Side-chain substitutions in a nanobody against Martelella nitrate reductase

A tryptophan, the only one in the target sequence, lies on a helix at a site built from helices, strands and loops. The target is nitrate reductase from Martelella, possibly a single domain of it, and the binder is a 115-residue nanobody.

Target sequence: MSHSFINPLAPRGHNIVNAASSIKEWTRAALSLDDSDIVSVNELACHLPGCPPKEAVILVMSGSGSVRKISIHKAIVDVRACDLCAALEVSQP

Starting nanobody: QVQLQESGGGLVQAGGSLRLSCAVSGISISRIVVYWYRQAPGKQRELVAIITRDGGTYYADSAKGRFTISRDNTKNTVYLQMDNLKPEDTAVYYCNARKRFDQYWGQGTQVTVSS

The predicted pose of the binder on its target:
């Protein structure tokens, strides 16, 4: 209870600000990030063949300059916690 | 130095139960996130469950309702309780710990579910 001030399991947000905040919270929890780490969530248009029209891009940036990118081929408002877990499963471990 | 050691695997009949343990040394489990993964022969490794630094949990669809991840901070150990086991659960189970940009793996423990 002390760690959950926003329900990270909410099905989806109806506006992009709330959805982006949920994705940031899920990312911080999934990677054990600390206060010095910065999480950015952006939505990009993708028009390449076989690519969905929208892509949620999560950037994790350390104070030392390390950057990790996590990409989910959904609009930010449609991203669920399971999508993040799947993206982590594929890229690394 | 951080080390993870899985135990508790074995052979069990379908419908049975097992509890896996992931003993962690070198870091407190209150400061990391711990994942359980499994890999069956010829298949990709798949996520089973997560327990976060603050005790929150997440389960893959294949595990939801049958598996429970938990931890004991005094023993610095994370558990995976597996109930109502099916032959499809046969795999090597791995624990994985993540602290920011670092991750650590155990050696895995074999779970075999006979029909």
């Amino acid at each position: 209870m002390s760690h959950s001030f926003i329900n990270p399991l909410a099905p989806r947000g109806h506006n992009i600000v709330n959805a982006a905040s949920s994705i940031k919270e899920w990312t911080r929890a999934a990677l054990s990030l600390d206060d010095s780490d910065i999480v950015s969530v952006n939505e990009l248009a993708c028009h390449l063949p076989g690519c969905p029209p929208k892509e949620a891009v999560i950037l994790v940036m350390s104070g030392s300059g390390s950057v990790r990118k996590i990409s989910i081929h959904k609009a930010i408002v449609d991203v669920r916690a399971c999508d993040l877990c799947a993206a982590l499963e594929v890229s690394q471990p | 130095q951080v080390q993870l050691q899985e135990s508790g695997g074995g052979l069990v009949q379908a419908g049975g139960s097992l509890r896996l343990s992931c003993a962690v040394s070198g870091i407190s489990i209150s400061r990391i996130v711990v994942y359980w993964y499994r890999q069956a022969p010829g298949k990709q490794r798949e996520l089973v469950a997560i327990i976060t630094r603050d005790g929150g949990t997440y389960y893959a669809d294949s595990a939801k309702g049958r598996f429970t991840i938990s931890r004991d901070n005094t023993k610095n150990t994370v558990y995976l309780q597996m109930d109502n086991l099916k032959p499809e659960d046969t795999a090597v189970y791995y624990c994985n710990a993540r602290k920011r940009f670092d991750q650590y793996w155990g050696q895995g423990t074999q779970v075999t579910v006979s029909s």

All structures were modelled, and every verdict on binding was computed from a predicted interface rather than measured. Numbering runs sequentially along each chain and follows no antibody scheme.

In the starting model, the nanobody's CDR1 and CDR2 met target residues A29 to L33, just beyond the tryptophan, W26. CDR3 also reached the target's strands, while framework residues lay against C85 and E89 on another helix. Each mutant was made from, and compared with, the best design so far, called the template.

1. R53W, in CDR2, ranked far lower than the starting design. The arginine had rested against target S32 and hydrogen-bonded to the backbone of target S32 and L33. With tryptophan, the model could not place the nanobody reliably. A rigid, bulky ring is probably a poor stand-in for a flexible hydrogen-bond donor beside exposed backbone.

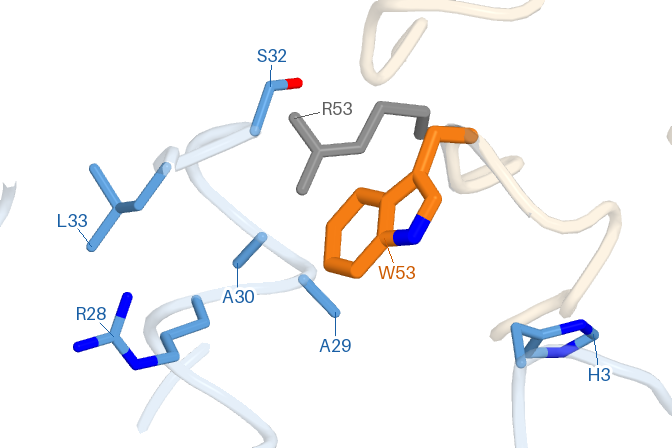
R53W laid onto the earlier design's pose, with the old side chain gray, the new one orange and target residues, including A29, S32 and L33, blue. In every panel, a dashed line is a polar contact in that particular model; the description keeps to bonds found in a majority of the models.

2. V33A, in CDR1, raised predicted affinity and became the template. Alanine gave up valine's contact with target L31 but kept the backbone hydrogen bond to target S32. Elsewhere, binder R98 no longer sat near the like-charged target R68, though binder L47 and R53 also lost contacts. The smaller side chain may have let the nanobody settle with less repulsion.

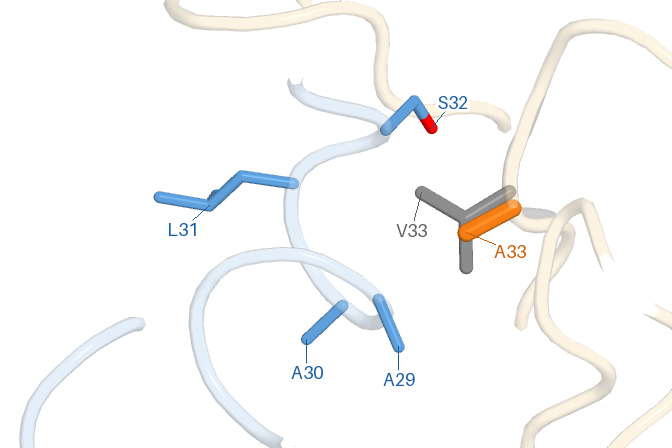
V33A beside target A30, L31 and S32.

3. The CDR1 pair I32V and Y35V ranked far lower, and no dependable pose emerged. Binder I32 had only grazed the target, whereas Y35 had hydrogen-bonded to the backbone of target A30, which a valine side chain cannot do. The tyrosine was the likelier loss, but the two substitutions were not separated.

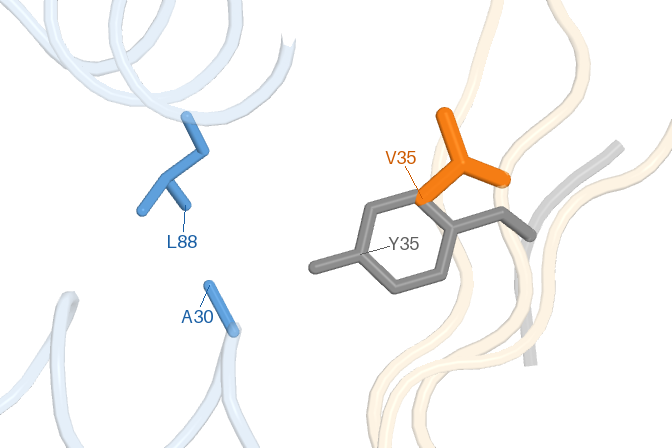
Y35V with target A30 and L88.

4. With R100F, in CDR3, predicted affinity was higher, and this mutant became the template. Arginine had lain against target L33 and formed a salt bridge with target D37. The pose shifted, and phenylalanine instead covered target V60, S62, S66 and R68, keeping the backbone hydrogen bond with L31. Binder F101 left target S66 and gained L31 and I70. Burying neighboring rings against the strands apparently outweighed an exposed charge pair.

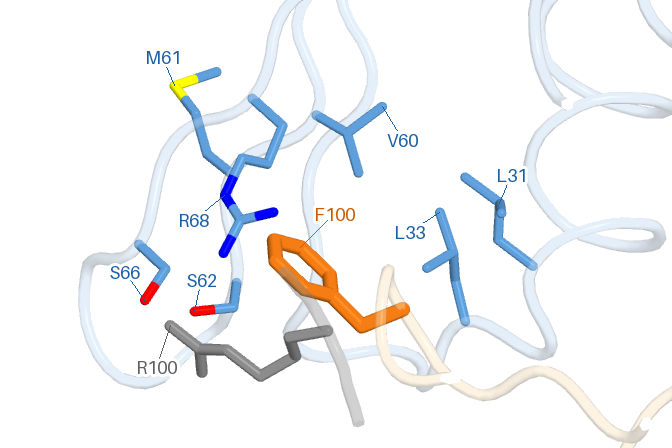
R100F among target L31, V60, S62, S66 and R68.

5. F101K sent predicted affinity far lower. This CDR3 ring had nestled among target L31, V60, R68 and I70. In a shifted pose, lysine abandoned them to touch target P93 and hydrogen-bond to the backbone of target V67. The largely nonpolar patch probably needed a hydrophobic occupant, and target R68 would not favor another positive charge.

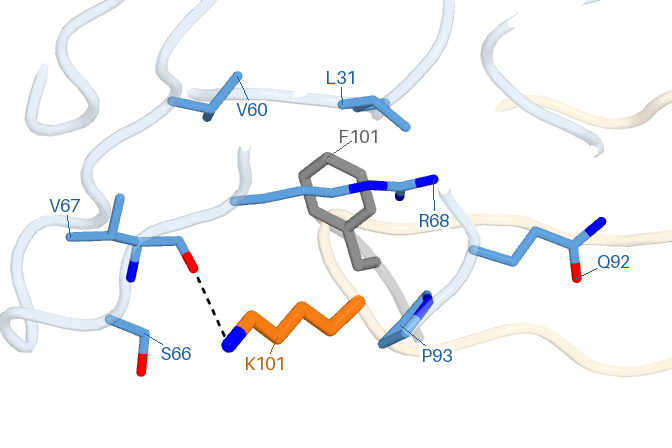
F101K near target L31, V60, V67, R68 and P93.

6. T52W, in CDR2, ranked below the template. Tryptophan touched target A29, just as threonine had, and found no new partner, while binder Y58 lost target A81. The rigid ring may have disturbed its neighbor without fitting the helix any better.

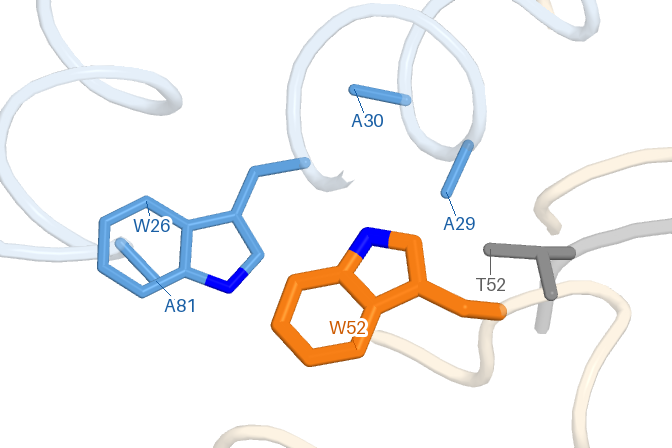
T52W beside target W26, A29, A30 and A81.

7. Predicted affinity also fell with Y58M. The CDR2 tyrosine had spanned two target helices, touching W26 on one and A81 and C85 on the other. Methionine kept A81 and C85 but lost W26, and a new contact between binder A33 and target A30 did not compensate. A flat ring seemed to bridge these helices better than a flexible chain.

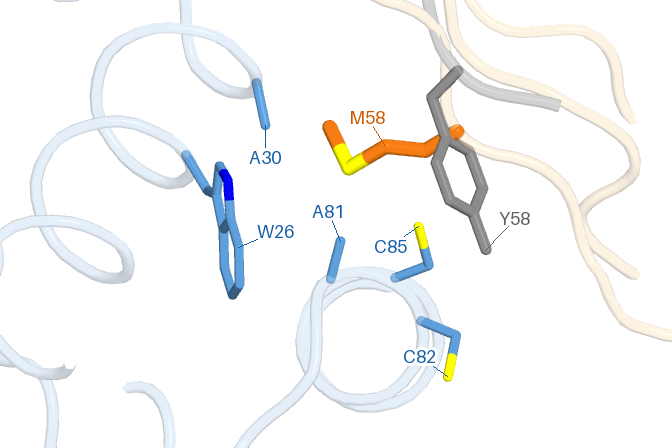
Y58M with target W26, A81 and C85.

8. Together, R31N and I32S in CDR1 ranked lower. Both positions only skimmed target S32, before and after. In CDR3, binder K99 lost its close fit against that serine and F100 gained target L33. These contacts did not clearly explain the decline or assign it to either substitution.

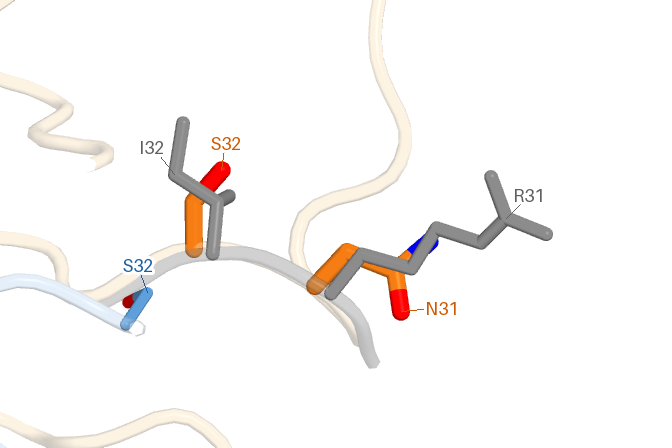
The binder's R31N and I32S near target S32.

9. F100V left predicted affinity far lower. Valine kept the backbone hydrogen bond with target L31 and still touched target V60 and R68. However, the pose shifted, binder F101 took over target S62 and S66, and binder K99 lost its hold on target S32 and D34. Hydrophobicity alone was evidently not enough, and the ring's length and flat face probably helped set the loop's position.

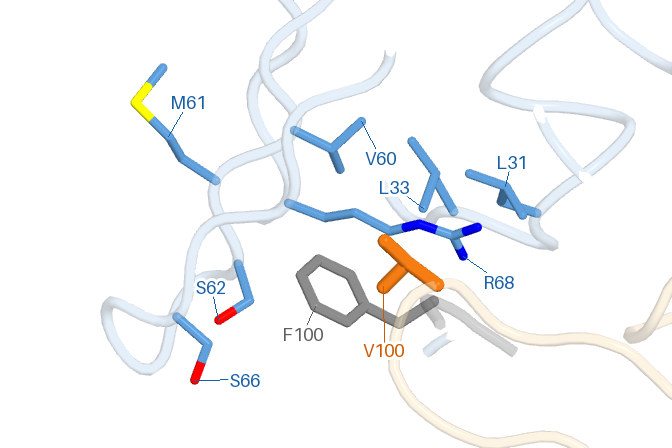
F100V among target L31, L33, V60, S62 and R68.

10. T52S ranked about level with the template, which was kept. Serine touched target A29 as threonine had, and binder I50 and Y58 picked up target F5 without clear benefit. Threonine's extra methyl group appeared to contribute little.

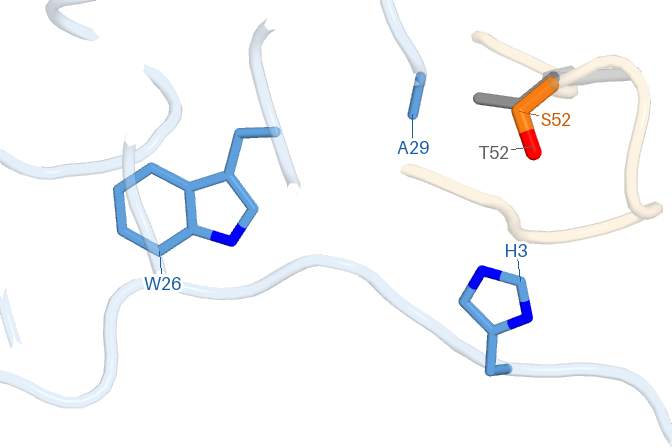
T52S near target H3, W26 and A29.

11. For K99Q, in CDR3, predicted affinity was far lower. Lysine had lain along target S32, hydrogen-bonded to its backbone and formed a salt bridge with target D34. The shorter, neutral glutamine merely brushed target L31 and S32, and binder Y58 lost target C85. Losing the close fit against this target loop may have mattered as much as losing the charge.

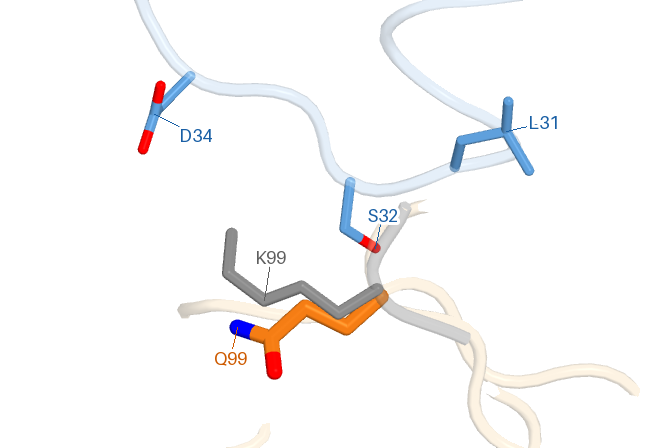
K99Q with target L31, S32 and D34.

12. The combination of F100H and F101Q ranked far below the template. Both phenylalanines had lain against the strands around target V60 and R68, and with polar replacements the model found no trustworthy arrangement. Loss of nonpolar burial was a plausible cause, though each substitution's share was unknown.

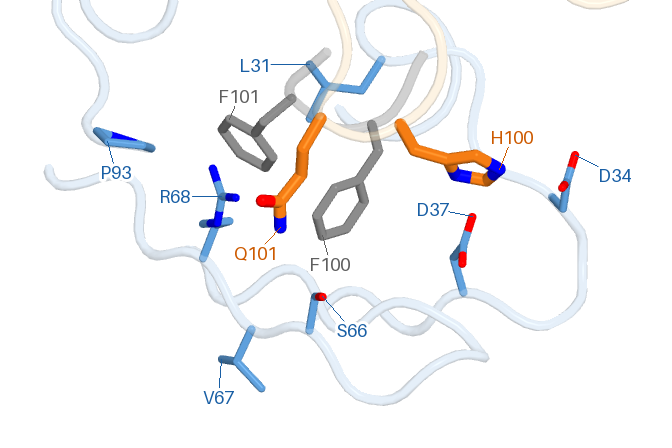
F100H and F101Q laid onto the earlier design's pose, near target L31, S66, V67 and R68.

13. Y58W lowered predicted affinity. Tryptophan retained target W26 and C85 but lost A81, whereas methionine had kept A81 and lost W26. An aromatic ring was therefore not sufficient, and tyrosine's particular shape seemed best suited to reaching across both helices.

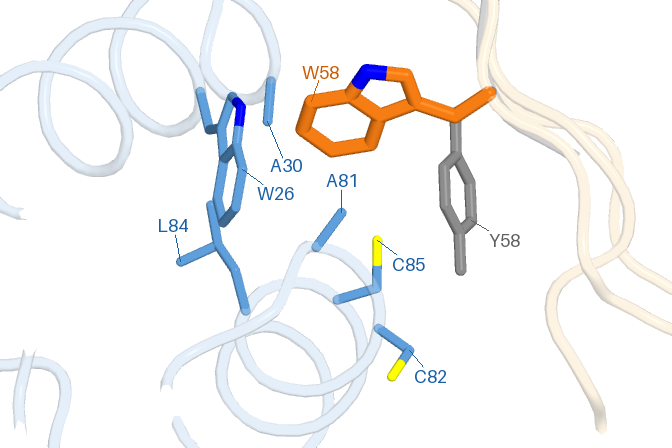
Y58W beside target W26, A81 and C85.

14. The mutant carrying T57H and F101D ranked far lower. Position 57, in CDR2, had no consistent target contact with either side chain. Aspartate at 101 formed a salt bridge with target R68 but surrendered L31, V60 and I70. As with lysine, a charge appeared unable to replace the ring's nonpolar contacts, although an effect of T57H could not be excluded.

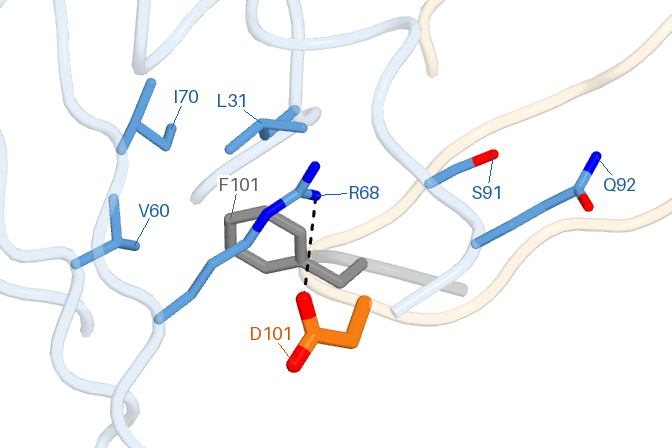
F101D with target L31, V60, R68 and I70.

15. Predicted affinity dropped far below the template's with F100Q. Glutamine kept the backbone hydrogen bond with target L31 but left the strands for target L33 and D37, much where arginine had been, and hydrogen-bonded to D37. Binder F101 also lost target L31. Long polar side chains here seemed to favor the acidic loop, giving up the more rewarding strand surface.

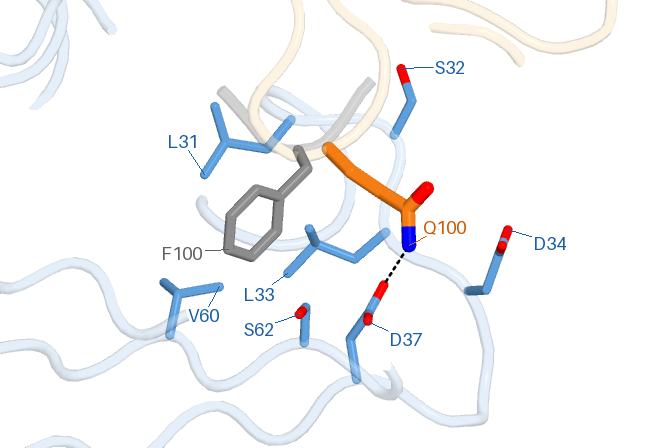
F100Q near target L31, L33, D37, V60 and S62.

16. I32T and T52M together ranked higher and gave a new template. Position 32 remained at the fringe of the interface, while methionine extended position 52's reach from target A29 to H3, W26 and A30. Binder R53 gained a backbone hydrogen bond with target A29, and binder A33 met target A30. Binder K99 lost its salt bridge to target D34, so that bridge was apparently dispensable. Methionine's flexibility may have allowed a fit denied to tryptophan, but neither substitution was tested alone.

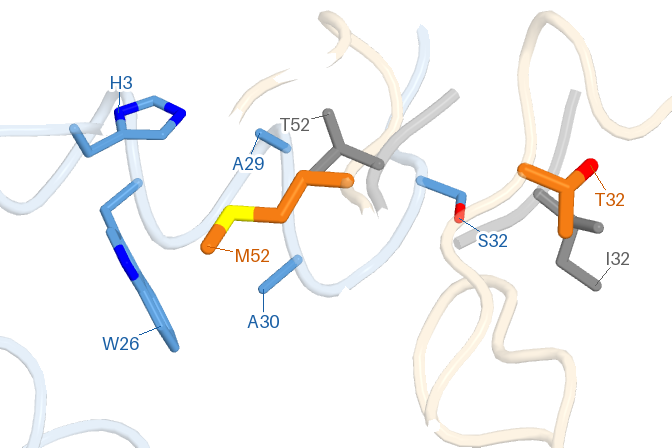
T52M and I32T with target H3, W26, A29, A30 and S32.

17. T32H, in CDR1, brought predicted affinity down. Like threonine, histidine scarcely met target S32, so its effect was probably indirect. Binder R53 and K99 gained salt bridges to target D34, but R53 lost its contacts with target A29, and binder A33 lost target A30. Charge pairs on the loop seemed a poor exchange for a close fit against the helix.

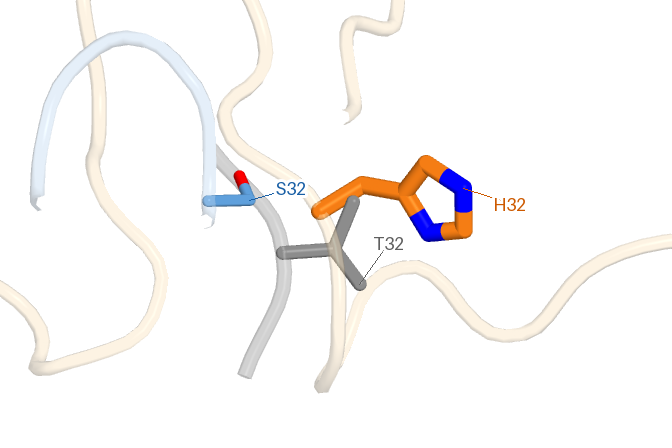
The binder's T32H near target S32.

18. R98T with K99Y, both in CDR3, ranked lower, and the template stayed. Threonine preserved arginine's contact with target L31 and its backbone hydrogen bond to target S32, and tyrosine rested on that serine as lysine had. Framework Y37 lost its hydrogen bond to target E89, while binder R53 and F101 gained contacts. These mixed changes offered no clear explanation.

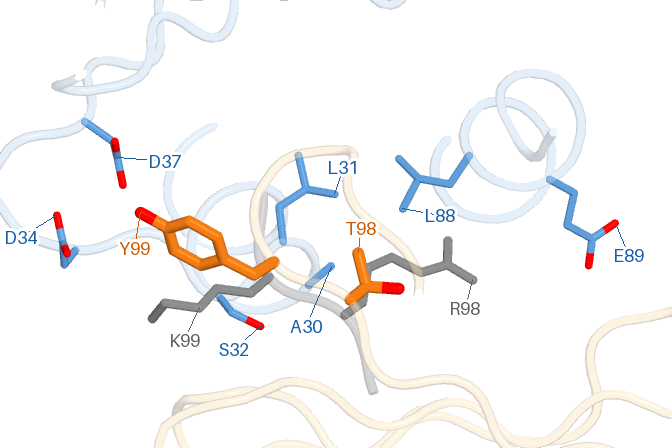
R98T and K99Y with target L31, S32, D34 and E89.

The best design overall was the mutant from step 16, carrying I32T, V33A, T52M and R100F. It ranked far higher than the starting nanobody, and its interface was predicted with confidence.

Final nanobody: QVQLQESGGGLVQAGGSLRLSCAVSGISISRTAVYWYRQAPGKQRELVAIIMRDGGTYYADSAKGRFTISRDNTKNTVYLQMDNLKPEDTAVYYCNARKFFDQYWGQGTQVTVSS

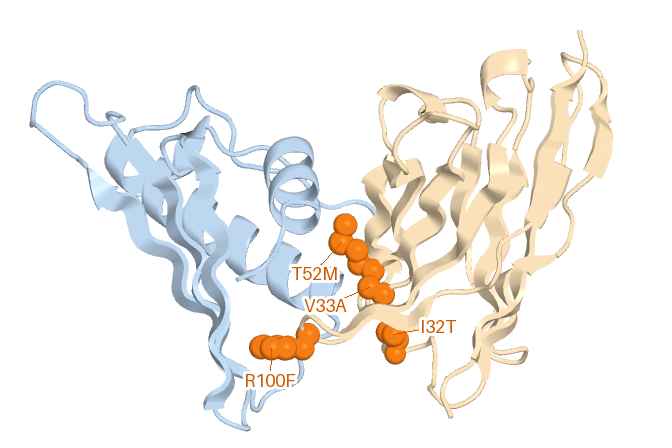
The whole final complex, with the target pale blue, the binder pale orange and side chains that differ from the start shown as orange spheres.

Against this target, the predictions favored phenylalanines at binder positions 100 and 101, covering target L31 and the strand surface around V60, R68 and I70. On the helices, they favored tyrosine at 58 against target A81 and C85, a small alanine at 33 and, in company with T32, a flexible methionine at 52 reaching target W26, A29 and A30. Along the target's backbone from A29 to L33, they favored keeping the hydrogen bonds of binder A33, Y35, R53, R98 and F100, with lysine at 99 lying against target S32. Framework Y37 and L47 completed the modelled interface at target E89 and C85.

The predictions disfavored polar or charged replacements for either phenylalanine, valine at 100, glutamine at 99, histidine at 32, methionine at 58, and tryptophan at 52, 53 or 58. Overall, they favored close nonpolar fit and backbone hydrogen bonds over salt bridges to target D34, D37 or R68 gained at the expense of that fit.